Binder side chains at the surface of an excisionase

The site on this excisionase from Eubacteriales poses a mixed chemical problem: aromatic and aliphatic side chains lie among positive charges and exposed backbone groups. A partner that covers this surface must compensate for the water it displaces from the polar parts. Here that partner is an 85-residue helical minibinder. All structures and binding effects are computed predictions, not experimental measurements.

Target sequence: MTSYDIPYWKKYTLSIEEAASYFRIGEGKLRKLVSDNPNAEYLLWNGNRVQIKRTRFEKFIDTLSAI

Starting binder: PSLAEIKRARLRQLRAIRDEMRRRLKEVDDPWPKIKVKDLEQIIRELEEAPDDEYGPGEYEQIGEIAMNNLREFLARVEALKAAQ

Structure prediction before any mutation:
């Protein structure tokens, strides 16, 4: 199995576009969240391209819901 | 192999890459290579702390590809920095 064929619900990281689709969050909102929190644990930077660690971001969202 | 065996094998690979990157980091004084080492160290910590069944084979495959790509970019940057001396 190659990384480009992995379903996004089985990927370790997602692009912004994939994360927007997976989490049902607007791309603009997601980019703003990243811009406001560039050192967040759910981010992985590949040069200027940010990726979202799927499982870490799920836990982050779950934490917000628990409040 | 079990998920625990897959995880252990991936951690061995990541630790080897980390150790190589740490050795080469001594050859340059620049923030970018330090950041790439920290990125890999964070992934290693995540795997060490997670339950053995938190990630599946697909995630381990992608993590391996991420680590190898990070190593390639790191080595290219180290060589470029040394050439600029």
């Amino acid at each position: 199995m190659t990384s480009y064929d992995i379903p996004y619900w089985k990927k370790y990281t997602l692009s912004i576009e994939e994360a927007a689709s997976y989490f049902r969050i607007g791309e603009g909102k997601l980019r703003k969240l990243v811009s406001d929190n560039p050192n967040a644990e759910y981010l992985l930077w590949n040069g200027n391209r940010v990726q979202i660690k799927r499982t870490r971001f799920e836990k982050f969202i779950d934490t917000l819901s628990a409040i | 192999p079990s998920l625990a065996e897959i995880k252990r094998a991936r951690l061995r690979q990541l630790r080897a890459i980390r150790d190589e990157m740490r050795r080469r980091l001594k050859e340059v004084d620049d923030p970018w290579p330090k950041i790439k080492v920290k990125d890999l160290e964070q992934i290693i910590r995540e795997l060490e702390e997670a339950p053995d069944d938190e990630y599946g084979p697909g995630e381990y495959e992608q993590i391996g590809e991420i680590a190898m790509n990070n190593l390639r970019e790191f080595l290219a940057r180290v060589e470029a920095l040394k050439a600029a001396q």

Each candidate is made from the current lead, initially the starting binder, and compared with it. Residues belong to the binder unless identified as the target's.

1. Problem: What does Glu46→Phe do in helix 2? Solution: It gives a far poorer predicted binder. Glu46 hydrogen-bonds to target Tyr12, forms a salt bridge with target Lys53 and lies against target Arg56. The candidate cannot be placed reliably, plausibly because a phenyl ring offers neither the charge nor the hydrogen bond.

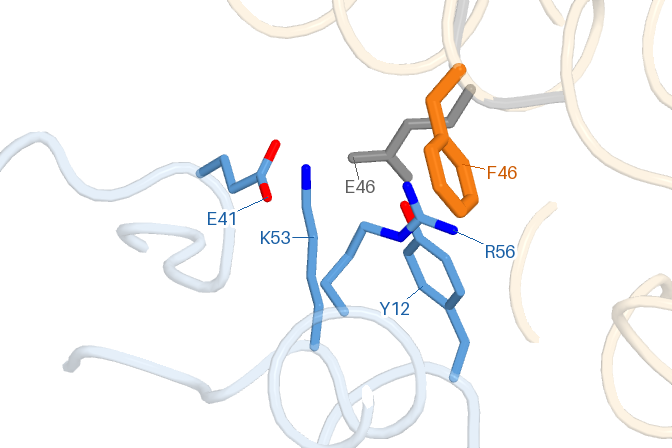
Glu46→Phe is overlaid on the earlier pose, with the old side chain gray, the new one orange and target Tyr12, Glu41, Lys53 and Arg56 blue. In every panel, a dashed line is a polar contact in that particular model; the discussion ignores those that don't recur across predictions.

2. Problem: How does Ile63→Phe fare in helix 3? Solution: This candidate is a much poorer predicted binder. Ile63 rests against target Tyr12, and with phenylalanine no dependable binding arrangement emerges. Both side chains are hydrophobic, so size or shape is the likely difficulty.

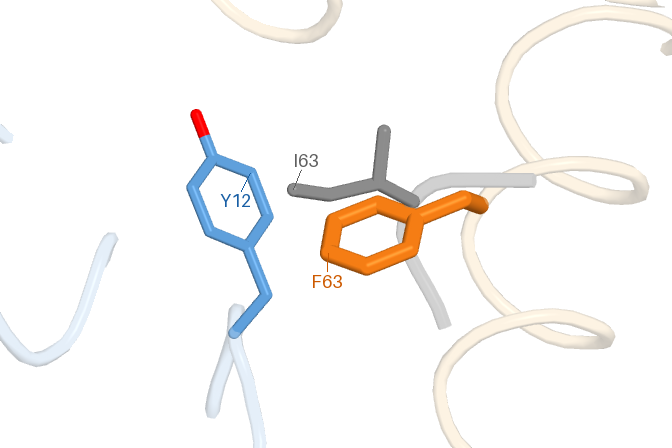
Ile63→Phe is shown beside target Tyr12.

3. Problem: What follows from Gln62→Met in helix 3? Solution: The result is a far poorer predicted binder. Gln62 touches target Ser3, Lys11 and Tyr12, and hydrogen-bonds to the target's Tyr12 and Thr13 backbone and Thr13 side chain. Methionine has similar reach but no amide, which may explain why the candidate's placement is uncertain.

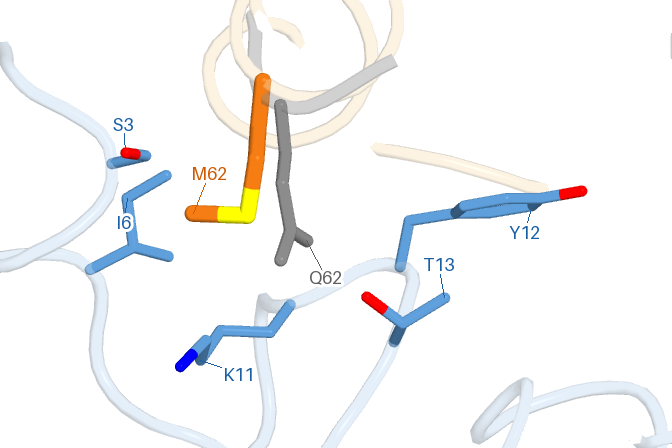
Gln62→Met is overlaid on the earlier pose near target Ser3, Lys11, Tyr12 and Thr13.

4. Problem: What is the effect of Gly58→Val in helix 3? Solution: It makes a better predicted binder, which becomes the current lead. Glycine only grazes target Ile6 and Lys10, whereas valine settles against that isoleucine. The added hydrophobic contact appears to outweigh losses at Gln62, which gives up packing with target Tyr12 and hydrogen bonds to target Thr13.

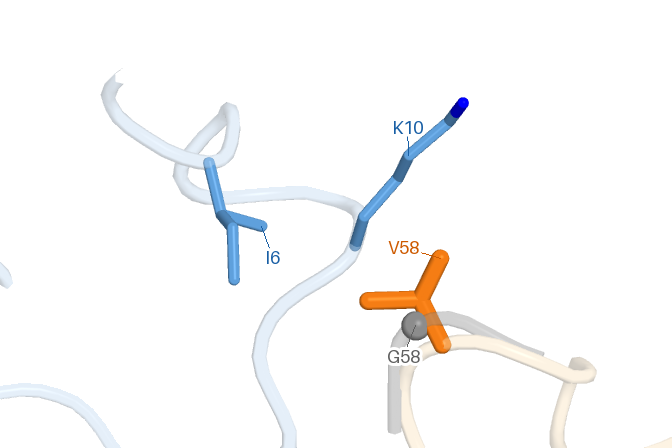
Gly58→Val is shown with target Ile6 and Lys10.

5. Problem: How does Ile63→Lys in helix 3 compare? Solution: It is a much poorer predicted binder, with no trustworthy position on the target. A flexible, charged side chain probably substitutes badly for compact isoleucine against target Tyr12, especially on a surface already rich in positive charge.

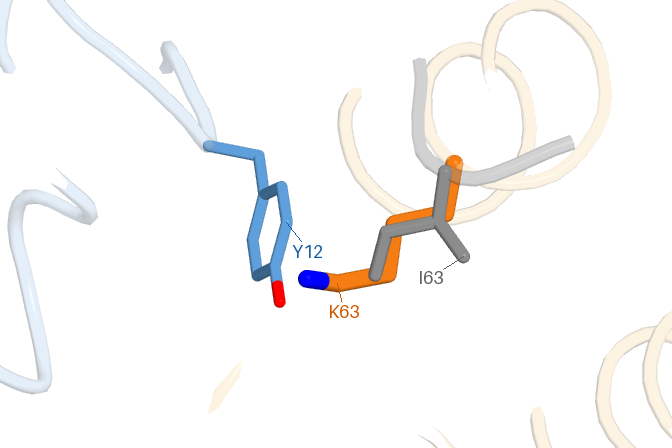
Ile63→Lys is overlaid on the earlier pose beside target Tyr12.

6. Problem: What happens when Asp39→Gln and Ile43→Val are combined in helix 2? Solution: The candidate is a far better predicted binder, and both mutations are carried forward. Position 39 moves its contact from target Leu44 to target Trp45, while position 43 moves from target Tyr12 to target Leu44. Glu46 and Gln62 gain packing against target Tyr12, although Lys36 loses a hydrogen bond to the target backbone. The pair may seat the helix better on this hydrophobic patch, but neither mutation can be credited separately.

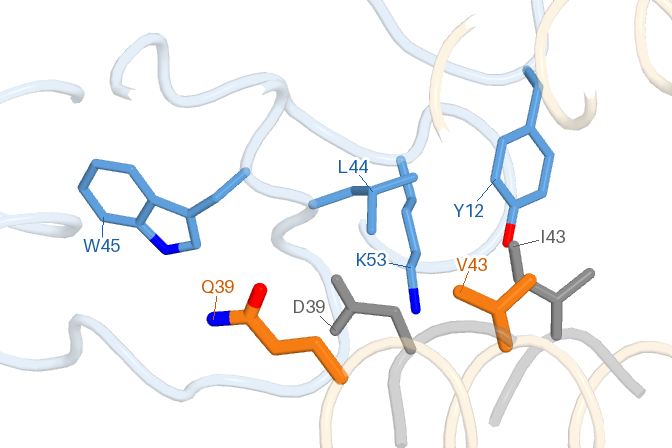
Asp39→Gln and Ile43→Val are shown with target Tyr12, Leu44, Trp45 and Lys53.

7. Problem: What does Glu59→Phe do in helix 3? Solution: A far poorer predicted binder results. Glu59 lies along target Lys10, Lys11 and Tyr12 and forms a salt bridge with target Arg54. Phenylalanine keeps only the tyrosine contact, and the binder shifts, separating Gln39 and Val43 from their partners. The charge pair may help hold the binder in register.

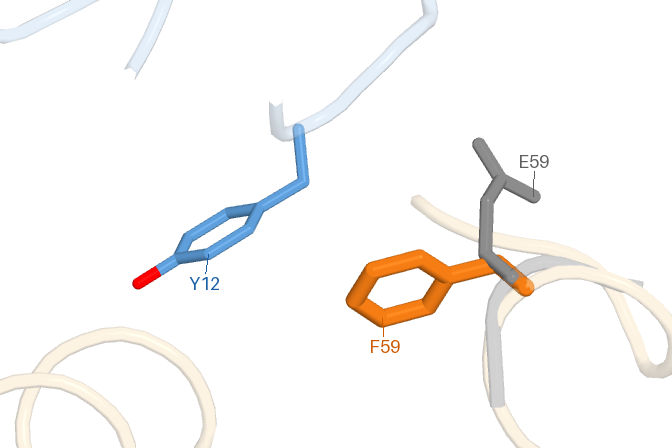
Glu59→Phe is shown beside target Tyr12, with the old binder overlaid on the new pose.

8. Problem: How does Gln62→Asn fare in helix 3? Solution: It yields a much poorer predicted binder. Asparagine keeps the hydrogen bond to the target's Tyr12 backbone and touches target Ile6, but lacks the bonds to target Thr13 that glutamine makes in the current lead. Taken with the methionine candidate, this suggests that both the amide and its reach matter.

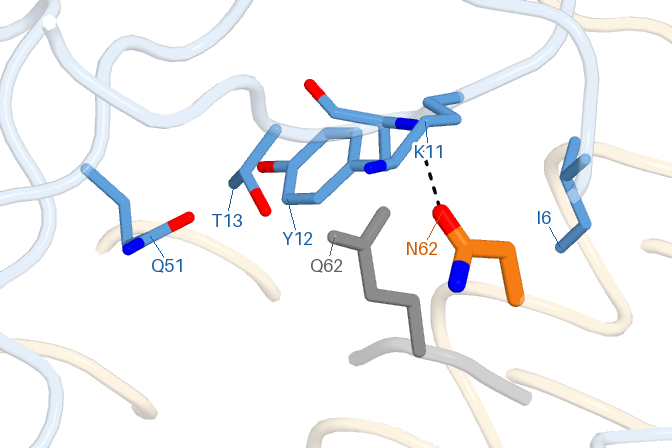
Gln62→Asn is shown among target Ile6, Lys11, Tyr12, Thr13 and Gln51.

9. Problem: What comes of pairing Asn69→Leu with Glu73→Asp in helix 3? Solution: Together they make a far poorer predicted binder. Asn69 hydrogen-bonds to target Asn46, and Glu73 brushes target Gly47 and Asn48. Neither replacement holds a lasting contact. Losing the hydrogen bond is a plausible cause, though the two effects cannot be separated.

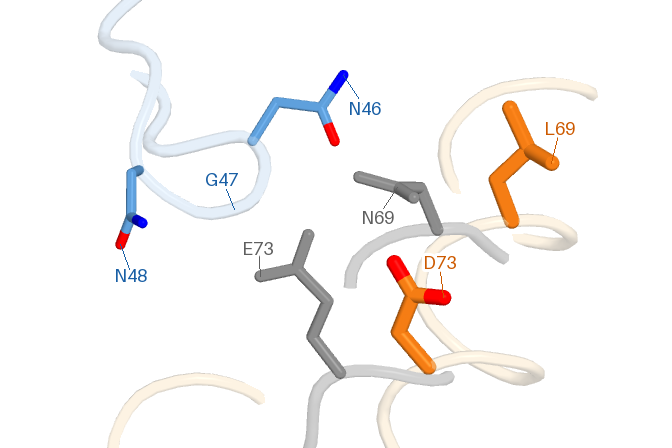
Asn69→Leu and Glu73→Asp are shown with target Asn46, Gly47 and Asn48.

10. Problem: What do Tyr55→Met, in the loop before helix 3, and Ile63→Trp, within that helix, do together? Solution: This is a much poorer predicted binder. Both original residues press against target Tyr12, and the candidate has no reliable bound arrangement. Tryptophan may crowd that ring, but removing the binder's tyrosine could also contribute.

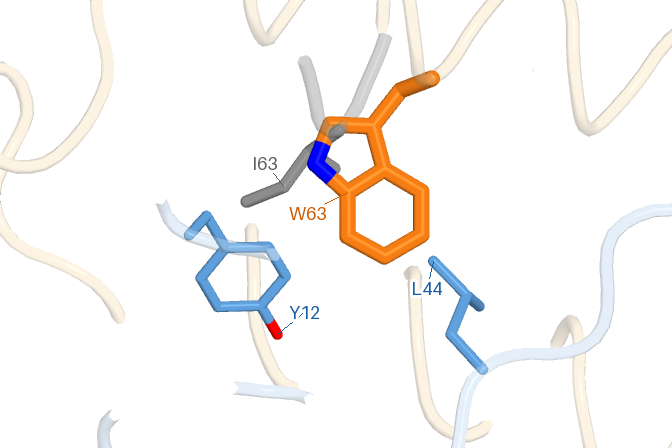
Ile63→Trp is shown with target Tyr12 and Leu44.

11. Problem: What is the effect of Asn70→Leu in helix 3? Solution: The candidate is a poorer predicted binder. Asn70 hydrogen-bonds to the target backbone at Trp45 and Gly47. Leucine's side chain cannot do this and finds no persistent contact instead, which probably accounts for the decline.

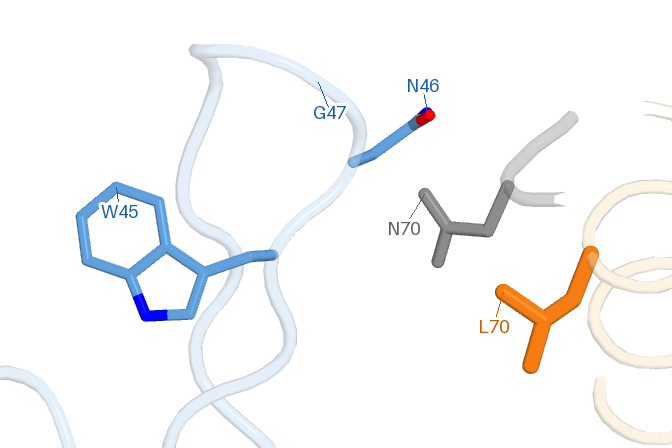
Asn70→Leu is shown with target Trp45, Asn46 and Gly47.

12. Problem: How does Asn70→Thr fare at the same position? Solution: It is a far poorer predicted binder than the current lead. Threonine also loses the backbone bonds, so polarity without asparagine's reach and geometry seems insufficient. The contacts do not explain why it costs more than leucine.

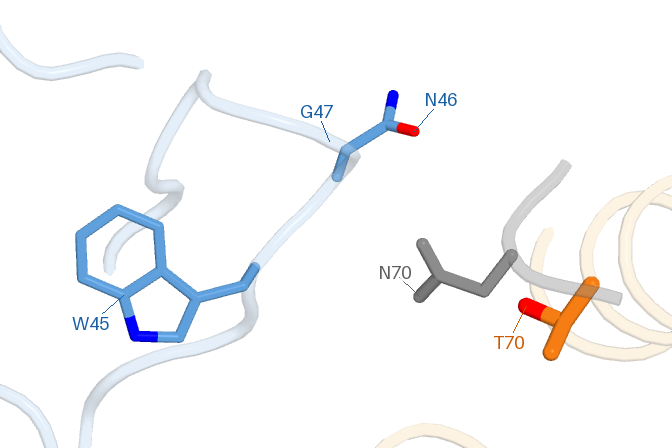
Asn70→Thr is shown with target Trp45, Asn46 and Gly47.

13. Problem: What follows from Gln42→Asp in helix 2 with Ile63→Gln in helix 3? Solution: The pair gives a poorer predicted binder. Position 42 stays marginal, skimming target Glu41 and Lys53 before and only the lysine afterward. Gln63 still lies against target Tyr12, but is more polar than isoleucine. Elsewhere, Glu54 loses its salt bridge with target Lys59, and Glu46 approaches the like charge of target Glu41. Any of these changes could contribute.

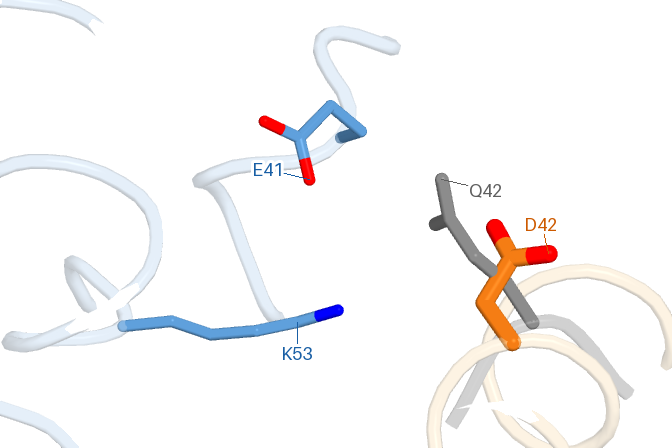
Gln42→Asp is shown with target Glu41 and Lys53.

14. Problem: What does Glu59→Asp do in helix 3? Solution: It produces a much poorer predicted binder. Aspartate still touches target Lys11 and Tyr12 and adds a hydrogen bond to that tyrosine's backbone. However, it loses the contact with target Lys10 and the salt bridge with target Arg54. The negative charge apparently needs glutamate's extra length.

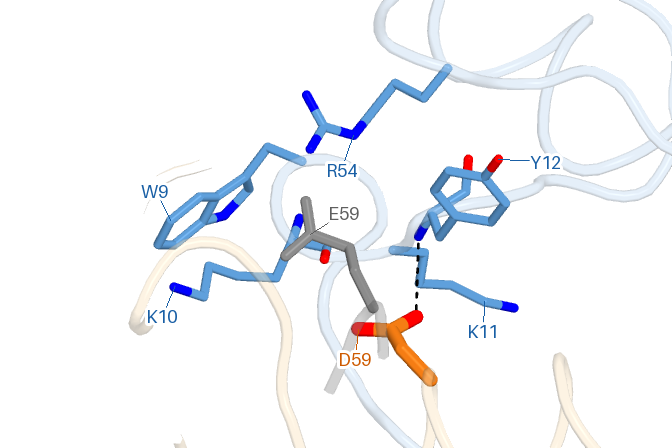
Glu59→Asp is shown among target Trp9, Lys10, Lys11, Tyr12 and Arg54.

15. Problem: How does Ile35→Phe fare in helix 2? Solution: This candidate is a better predicted binder and becomes the current lead. Isoleucine has no consistent partner, whereas phenylalanine reaches target Asn39 and Trp45, probably extending the packed surface. Hydrogen bonds also form from Trp32 to target Asn48 and from Lys36 to the target's Trp45 backbone, although Val43 leaves target Leu44.

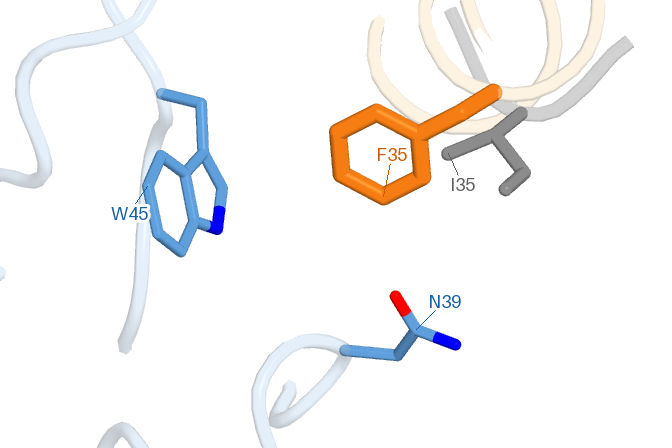
Ile35→Phe is shown with target Asn39 and Trp45.

16. Problem: What happens with Asn70→Ser and Glu73→Asp in helix 3? Solution: They give a poorer predicted binder. Neither shorter side chain engages the target steadily, so Asn70's backbone bonds and Glu73's glancing contacts disappear. Phe35 also loses touch with target Asn39. The result fits a need for asparagine at position 70, though Asp73 may share responsibility.

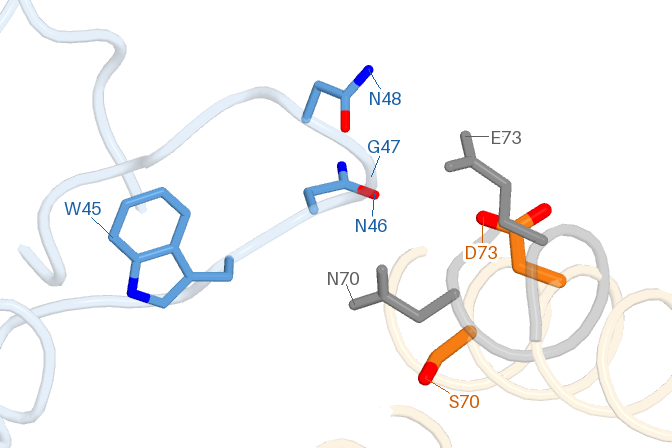
Asn70→Ser and Glu73→Asp are shown with target Trp45, Asn46, Gly47 and Asn48.

The best design overall is candidate 15, carrying Ile35→Phe, Asp39→Gln, Ile43→Val and Gly58→Val. It is a far better predicted binder than the start, and its interface is modelled with confidence.

Final binder: PSLAEIKRARLRQLRAIRDEMRRRLKEVDDPWPKFKVKQLEQVIRELEEAPDDEYGPVEYEQIGEIAMNNLREFLARVEALKAAQ

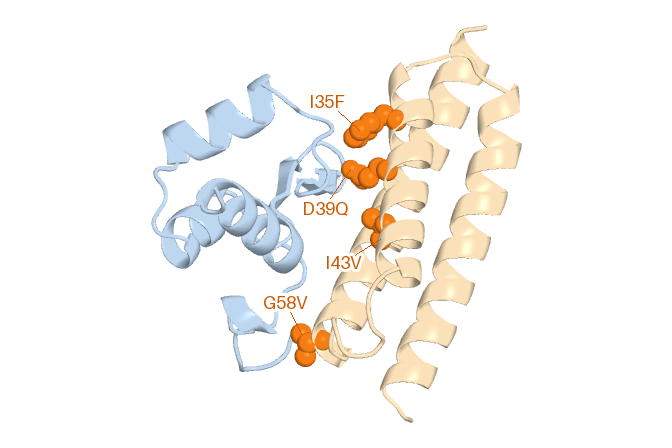
The final complex shows the target in pale blue and the binder in pale orange, with side chains that differ from the start as orange spheres.

The predictions favor a binder that surrounds target Tyr12 with close packing and well-placed polar groups. Tyr55 and a compact, hydrophobic Ile63 lie against it. Glutamates at 46 and 59 touch it too, the first pairing with target Lys53 and Arg56 and the second with target Arg54. Position 62 calls for an amide with glutamine's reach.

Around the target's Leu44 to Asn48 stretch, the predictions favor an aromatic ring at 35, Gln39 and Val43 as a pair, and asparagine at 70 and probably 69 for hydrogen bonding. Valine at 58 adds hydrophobic contact with target Ile6. They disfavor aromatic bulk or positive charge at 63, hydrophobic replacements at 46, 59, 62 and 70, and shorter side chains at 59, 62 and 70, even when charge or polarity is preserved.